Q: The target is a DUF1697 domain-containing protein from Lacticaseibacillus.

Target sequence: MLTKQGVLMEYLALLRGINVGRNNRITMADLRAAFTSARFTNVRTYINSGNVMLTSSQPPDVVQERSQAVVREWGLNVPVSTFVARELLKVLAPAPAWWTAPAAGSISNAIFVCPPTSPDKVLAAMGAVDDEEEQSRVDGPVIFVTSKATKFMDTRWSRTPAAISTQITIRNVQTTLKLGELLAERV

Starting minibinder: SDAFAKPAQLISEFIAMLVHRAGIKEDADKRKYIEKILEEHPDVKKFMEDNPEPSIDIVIDYMK

Predicted starting complex, target first:
């Protein structure tokens, strides 16, 4: 009987801040090759924002460390956060309707939180907000956020303190839900 | 510091979501629609005018 550490597990690795400018550019083909060369298997990517699906028998903390190393060794100076696919699916499947189908004029994002910080610390660091302007819910490593789009650049999640900003990655609702579909095919 | 990379990513995610909601597939049509988005969101437009990144071309590539 295999122990939990010896069983193949599915992971999502999120790269933060690639392909948004002249620096930290990588093709998805090169990204997949980098992870495959590091002996991850079933490597797939979804869109140029750097959403990487991986299979490994190693535990989450080892996969996190190795994924960060793959990206750095390739020449990207960006944070990488990894999540166990099965744990994300438990959170994404019951995602609230106010987040999946926001009112007109509102936008929904998922904040993916990587240790050593936590969702509660992230929310505390982001400060207070008018309840009429924003709604949020913490489930596992994810903060679901819906906010009015009228002052997009003034949202509190755009002003996260530097101390915790490298431990979070933000994706819109559409990317997040698509990742849920793709991860469900792998577990 | 990656302080400005975070706003560029967030803007790219925002515009990508709006383009997808509109069902626009062709790059030339995406450019027109993004220009409309920027007129409707002057805070984002100002950021993109004041900063080298993201450009409209970068955003179109980002969502591929």
């Amino acid at each position: 009987m295999l122990t939990k550490q010896g069983v193949l597990m599915e992971y999502l690795a999120l790269l933060r801040g690639i392909n948004v400018g002249r620096n930290n550019r990588i093709t998805m083909a090169d990204l997949r090759a980098a992870f495959t060369s590091a002996r991850f298997t079933n490597v797939r990517t979804y869109i140029n924002s750097g959403n990487v699906m991986l299979t490994s028998s190693q535990p989450p903390d080892v996969v996190q460390e190795r994924s960060q190393a793959v990206v750095r060794e390739w020449g990207l100076n960006v944070p990488v956060s990894t999540f166990v696919a099965r744990e994300l699916l438990k959170v994404l499947a019951p995602a609230p309707a106010w987040w999946t189908a926001p009112a007109a004029g509102s936008i929904s994002n998922a904040i993916f939180v990587c240790p050593p910080t936590s969702p509660d610390k992230v929310l505390a660091a982001m400060g207070a907000v008018d309840d009429e302007e924003e709604q949020s819910r913490v489930d596992g490593p994810v903060i679901f956020v819906t906010s009015k789009a009228t002052k997009f650049m003034d949202t509190r999640w755009s002003r996260t303190p530097a101390a915790i900003s490298t431990q979070i990655t933000i994706r819109n609702v559409q990317t997040t839900l698509k990742l849920g579909e793709l991860l469900a095919e792998r577990v | 510091s990656d302080a400005f990379a975070k706003p560029a990513q967030l803007i790219s995610e925002f515009i990508a979501m709006l383009v997808h909601r509109a069902g626009i597939k062709e790059d030339a049509d995406k450019r027109k629609y993004i220009e409309k988005i920027l007129e409707e969101h002057p805070d984002v437009k100002k950021f993109m005018e004041d900063n080298p990144e993201p450009s409209i071309d970068i955003v179109i590539d980002y969502m591929k």

A: Every structure and binding outcome here comes from computational prediction, not measurement.

Q: Should I prioritize A8->W when choosing which binders to make?

A: No, predicted binding falls, so the starting design remains the current lead. In helix 1, the binder's A8 rests against target V20. Tryptophan still reaches V20 but finds no new partner, and binder E53 loses its contact with target G21. The large ring may be hard to accommodate beside this target loop.

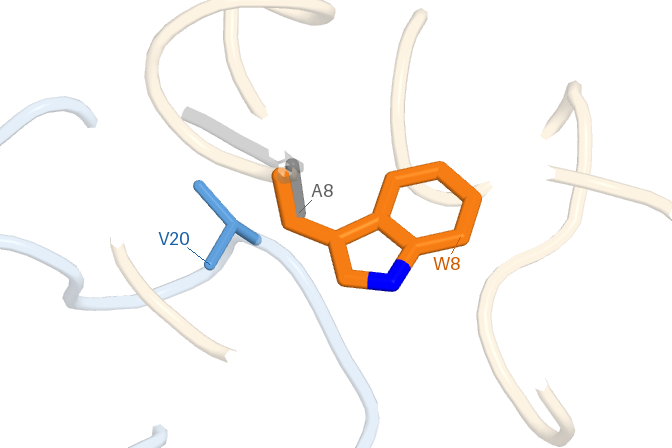
A8->W beside target V20, with the old side chain in gray, the new one in orange and the target in blue. Only one of the repeated predictions is pictured each time, with dashes for its possible hydrogen bonds; the description keeps to bonds found in a majority of the models.

Q: Does H20->S make a better or a worse binder?

A: A far worse one, by prediction. The binder's H20, in helix 1, lies against target Q174, which the short serine hardly reaches. Losing the ring's contact surface probably explains the drop.

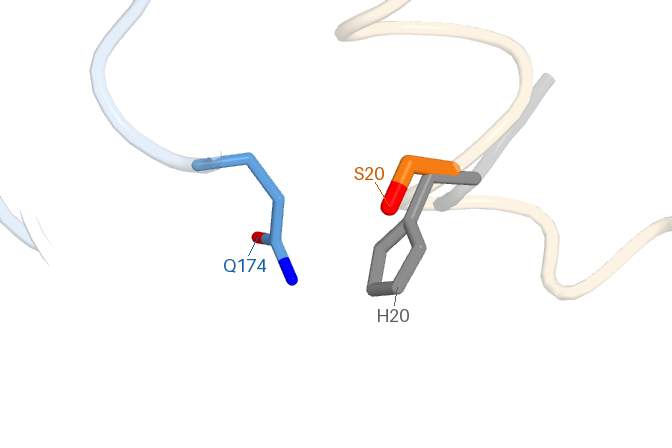
H20->S beside target Q174.

Q: True or false: Q9->F weakens binding.

A: False; predicted binding barely shifts, so Q9 stays. This helix 1 glutamine hydrogen-bonds to the backbone of target G17 and I170 and touches target V20. Phenylalanine cannot make those bonds and instead lies against target R16, G17 and I170. The new packing may offset the lost polar contacts.

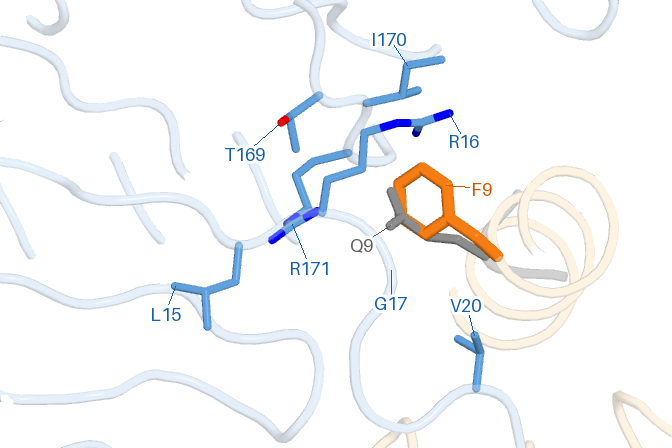
Q9->F among target R16, G17, V20 and I170.

Q: Does the I11->L mutant lose affinity for the target?

A: Yes, predicted affinity drops sharply. The binder's I11, in helix 1, sits against target M153. With leucine, the complex cannot be modelled reliably, so there are no new contacts to explain the loss. The two side chains are equal in size but branch differently, which suggests that shape matters here.

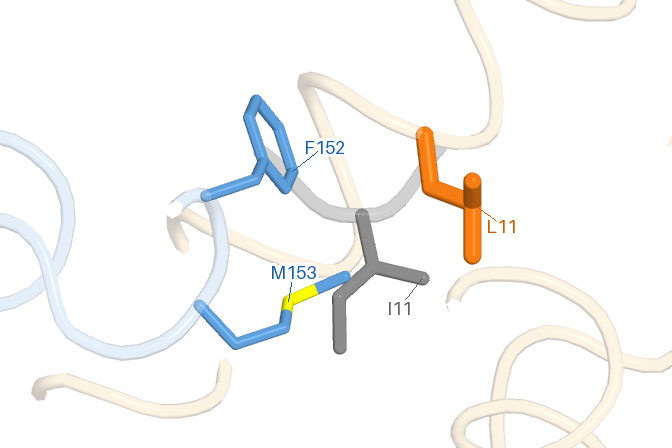
I11->L near target F152 and M153.

Q: Is P54->L worth prioritizing?

A: Yes, predicted binding rises greatly, and this mutant becomes the current lead. P54, in a binder loop, only grazes target V20, whereas leucine settles against it. Elsewhere, binder F4 gains contacts with target V20 and G21, and binder M17 with target V173. Binder E53 loses its hydrogen bond to the backbone of target R22, and binder I58 its contact with target G21. Fuller hydrophobic coverage of V20 plausibly outweighs those losses, though removing proline may also let the loop adjust.

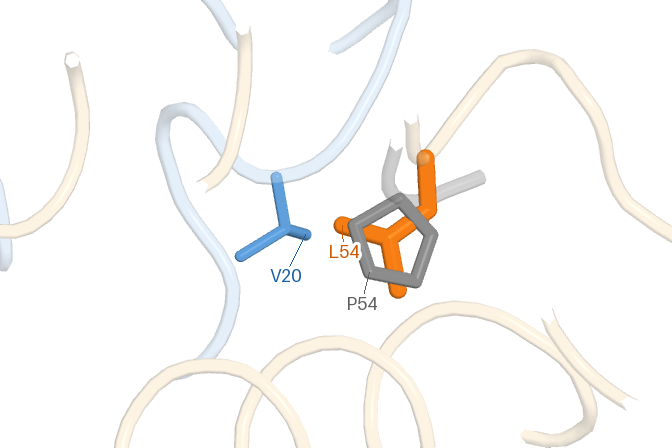
P54->L beside target V20.

Q: With L54 in place, is the binder better or worse for K6->T?

A: Neither; it is predicted to stay comparable, so K6 remains. This helix 1 lysine touches target S158 and hydrogen-bonds to the backbone of target T160. Threonine keeps the S158 contact and bonds to target R16 instead. Binder I11 gains contact with target F152 and binder H20 bonds to target Q174, while binder R21 loses its bond to the backbone of target S106. These exchanges appear to balance.

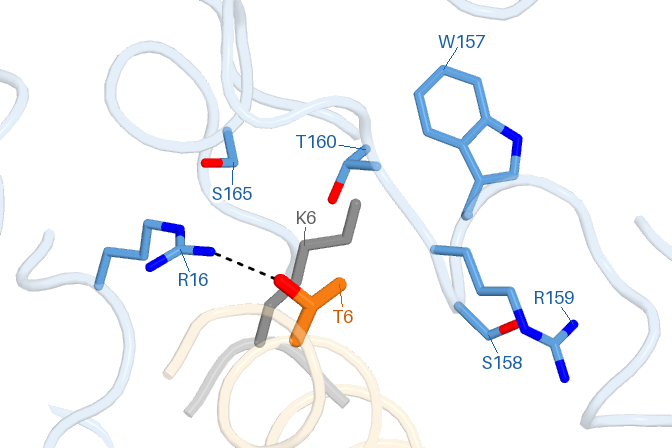
K6->T near target R16, S158 and T160.

Q: True or false: K6->R makes a weaker binder.

A: False; modelled binding hardly moves, and the current lead stands. Arginine keeps the bond to the backbone of target T160 and trades target S158 for S165, while binder I11 gains contact with target F152. It also puts its positive charge near target R16, which might cancel any benefit.

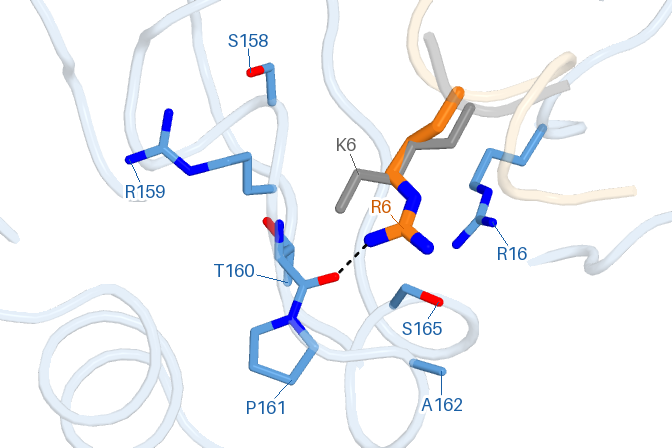
K6->R near target R16, S158, T160 and S165.

Q: Does M17->Q cost affinity?

A: No, predicted affinity rises, and Q17 joins L54 in the current lead. The binder's M17, in helix 1, contacts target I107, N172, V173 and Q174. Glutamine preserves all of that and adds a hydrogen bond to the backbone of target S108. Binder I11 also gains contact with target F152, and the backbone of binder A16 bonds to target Q174. This partly polar site seems to suit a side chain with roughly methionine's reach and an amide tip.

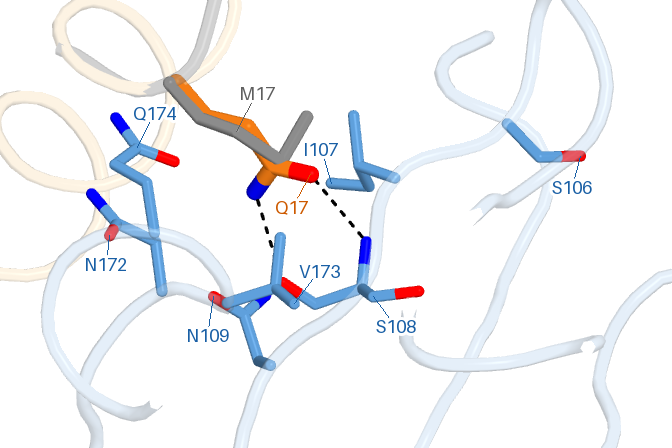
M17->Q among target I107, S108, N172, V173 and Q174.

Q: Should I prioritize adding F47->W?

A: There is no particular reason to; predicted binding is about the same, so F47 stays. From helix 3, either ring leans on target M153. Binder I58 gains contact with target G21, but binder Q9 and I11 lose theirs with target G17 and F152, respectively. The larger ring itself finds no additional partner.

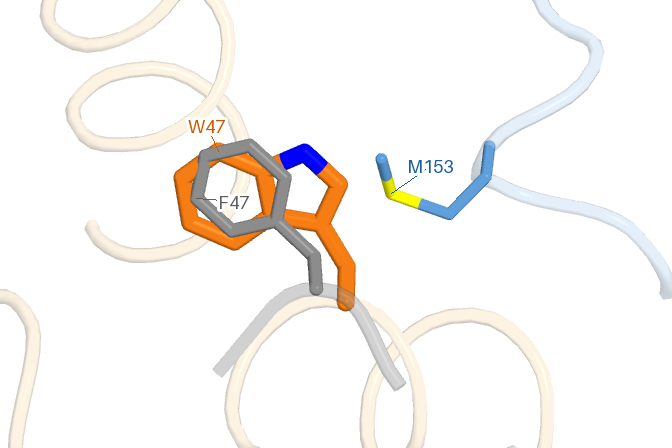
F47->W beside target M153.

Q: Would F14->I give a better or a worse binder?

A: Neither; the prediction is comparable, and F14 is kept. This helix 1 ring touches target I107, A149 and F152, and isoleucine loses only A149. Among other shifts, target F152 gains contact with binder H41 but loses binder L10 and a hydrogen bond from binder D43. A smaller hydrophobic side chain appears sufficient between I107 and F152.

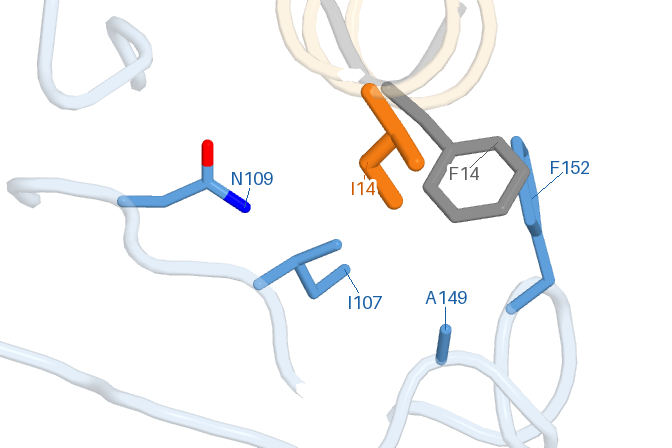
F14->I among target I107, A149 and F152.

Q: True or false: Q9->A weakens the binder's hold on the target.

A: False; expected binding changes little, and the current lead stands. Here binder Q9 touches target G17 and bonds to the backbone of target I170. Alanine gives up both and merely brushes target V20, while binder I11 and V44 lose contact with target F152. The contacts do not explain why this costs so little. Since phenylalanine is tolerated too, glutamine's hydrogen bonding may bring little net benefit.

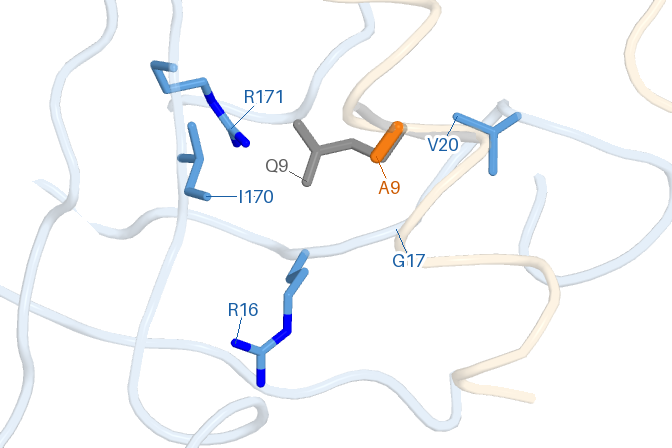
Q9->A near target G17, V20 and I170.

Q: Does the L10->F mutant lose affinity?

A: No, predicted affinity is preserved, though without a gain L10 stays. This helix 1 leucine nestles among target F152, S158 and I170. Phenylalanine keeps those partners and adds target W157, but binder I11 loses target F152 and binder F47 loses target M153. The extra bulk may gain contact at its neighbours' expense.

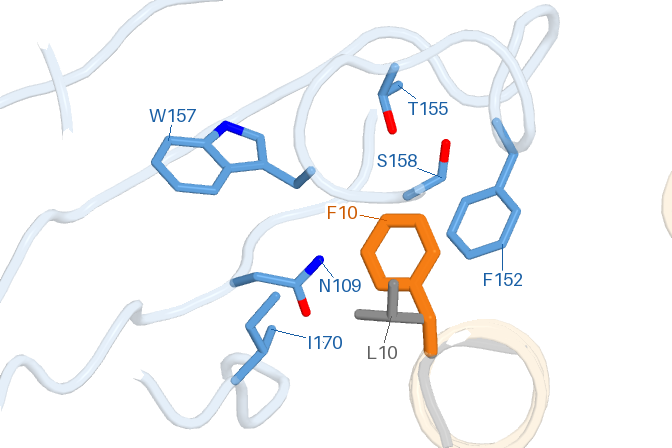
L10->F among target F152, W157, S158 and I170.

Q: Does Y62->F deserve priority?

A: Not especially; computed binding is essentially unchanged, so Y62 remains. In helix 4, either ring lies against target V20 and S49, suggesting that the hydroxyl is dispensable. Elsewhere, binder K6 gains a bond to target T160, while binder Q9 loses its links to target G17 and I170, and binder I11 its contact with target F152.

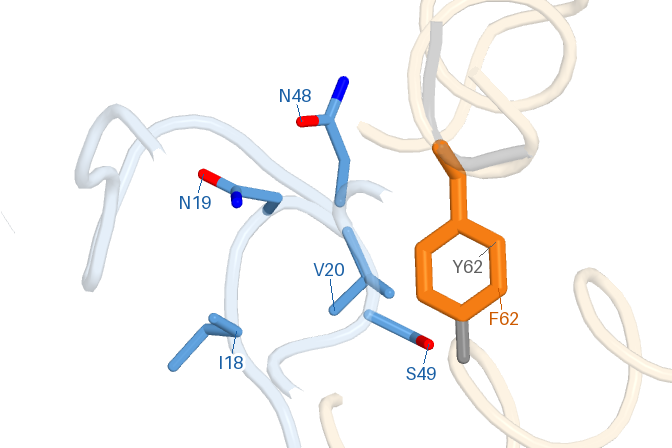
Y62->F beside target V20 and S49.

Q: Is the H41->N mutant a better or a worse binder?

A: Neither; it is predicted to be comparable, and H41 stays. From a binder loop, histidine touches target A149 and hydrogen-bonds to its backbone. Asparagine only skims target A149 and T150, and binder D43 loses its bonds to the backbone of target F152 and M153. These polar contacts may add little, perhaps because water can replace them.

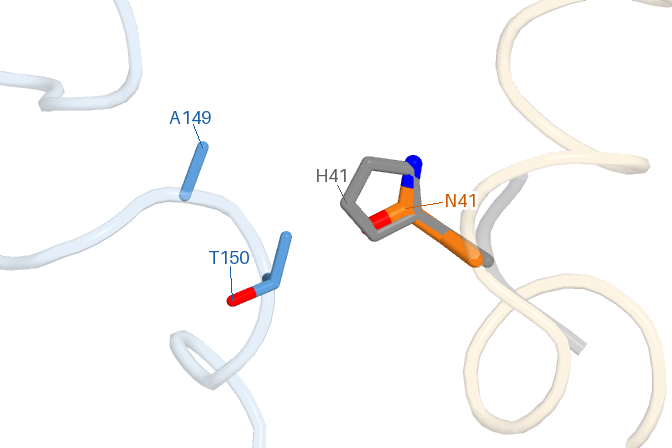
H41->N near target A149 and T150.

Q: True or false: H20->F weakens binding.

A: False; predicted binding barely changes, so the current lead keeps H20. Phenylalanine lies against target Q174 as histidine does. The binder's backbone bond to Q174 moves from A16 to Q17, while binder D2 loses its bond to target S165 and binder I11 its contact with target F152. Given serine's large predicted loss in the starting design, ring bulk seems to matter more here than polarity.

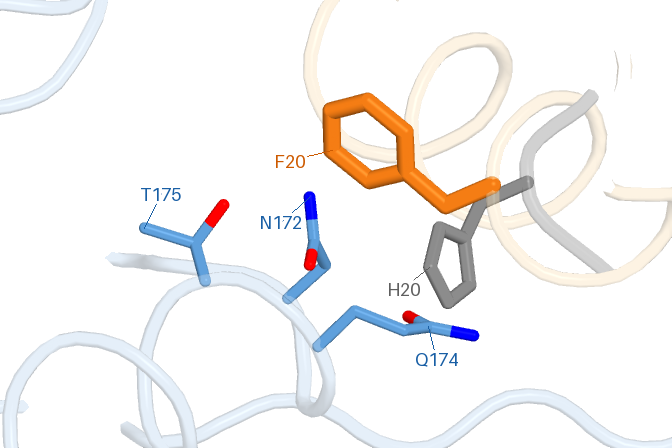
H20->F near target N172, Q174 and T175.

Q: Which design ranks highest overall?

A: The one carrying P54->L and M17->Q. It is predicted to bind far better than the start, and its interface is modelled with confidence.

Final sequence: SDAFAKPAQLISEFIAQLVHRAGIKEDADKRKYIEKILEEHPDVKKFMEDNPELSIDIVIDYMK

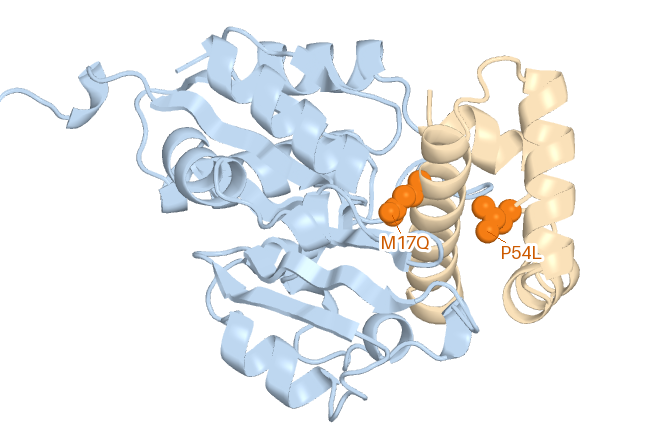
The final complex, with the target in pale blue, the binder in pale orange and the side chains from P54->L and M17->Q as orange spheres.

Q: What does this target want from a binder?

A: The predictions favor hydrophobic cover around target V20, with leucine at binder position 54 joining F4, a small A8, I58 and an aromatic ring at 62. They also favor glutamine at binder position 17, reaching the backbone of target S108, and a ring at 20 against target Q174. The target's F152 and M153 form another hydrophobic patch, met by binder L10, I11, F14, V44 and F47. Binder E13 hydrogen-bonds to target N172, and binder D2 and E53 form salt bridges with target R16 and R22, though no mutant tests these positions.

The predictions argue against tryptophan at binder position 8 and, more strongly, leucine at 11 and serine at 20. Positions 6, 9, 10, 14, 41, 47 and 62 tolerate the substitutions tried without clear gain, so a new contact alone is no assurance of better predicted binding.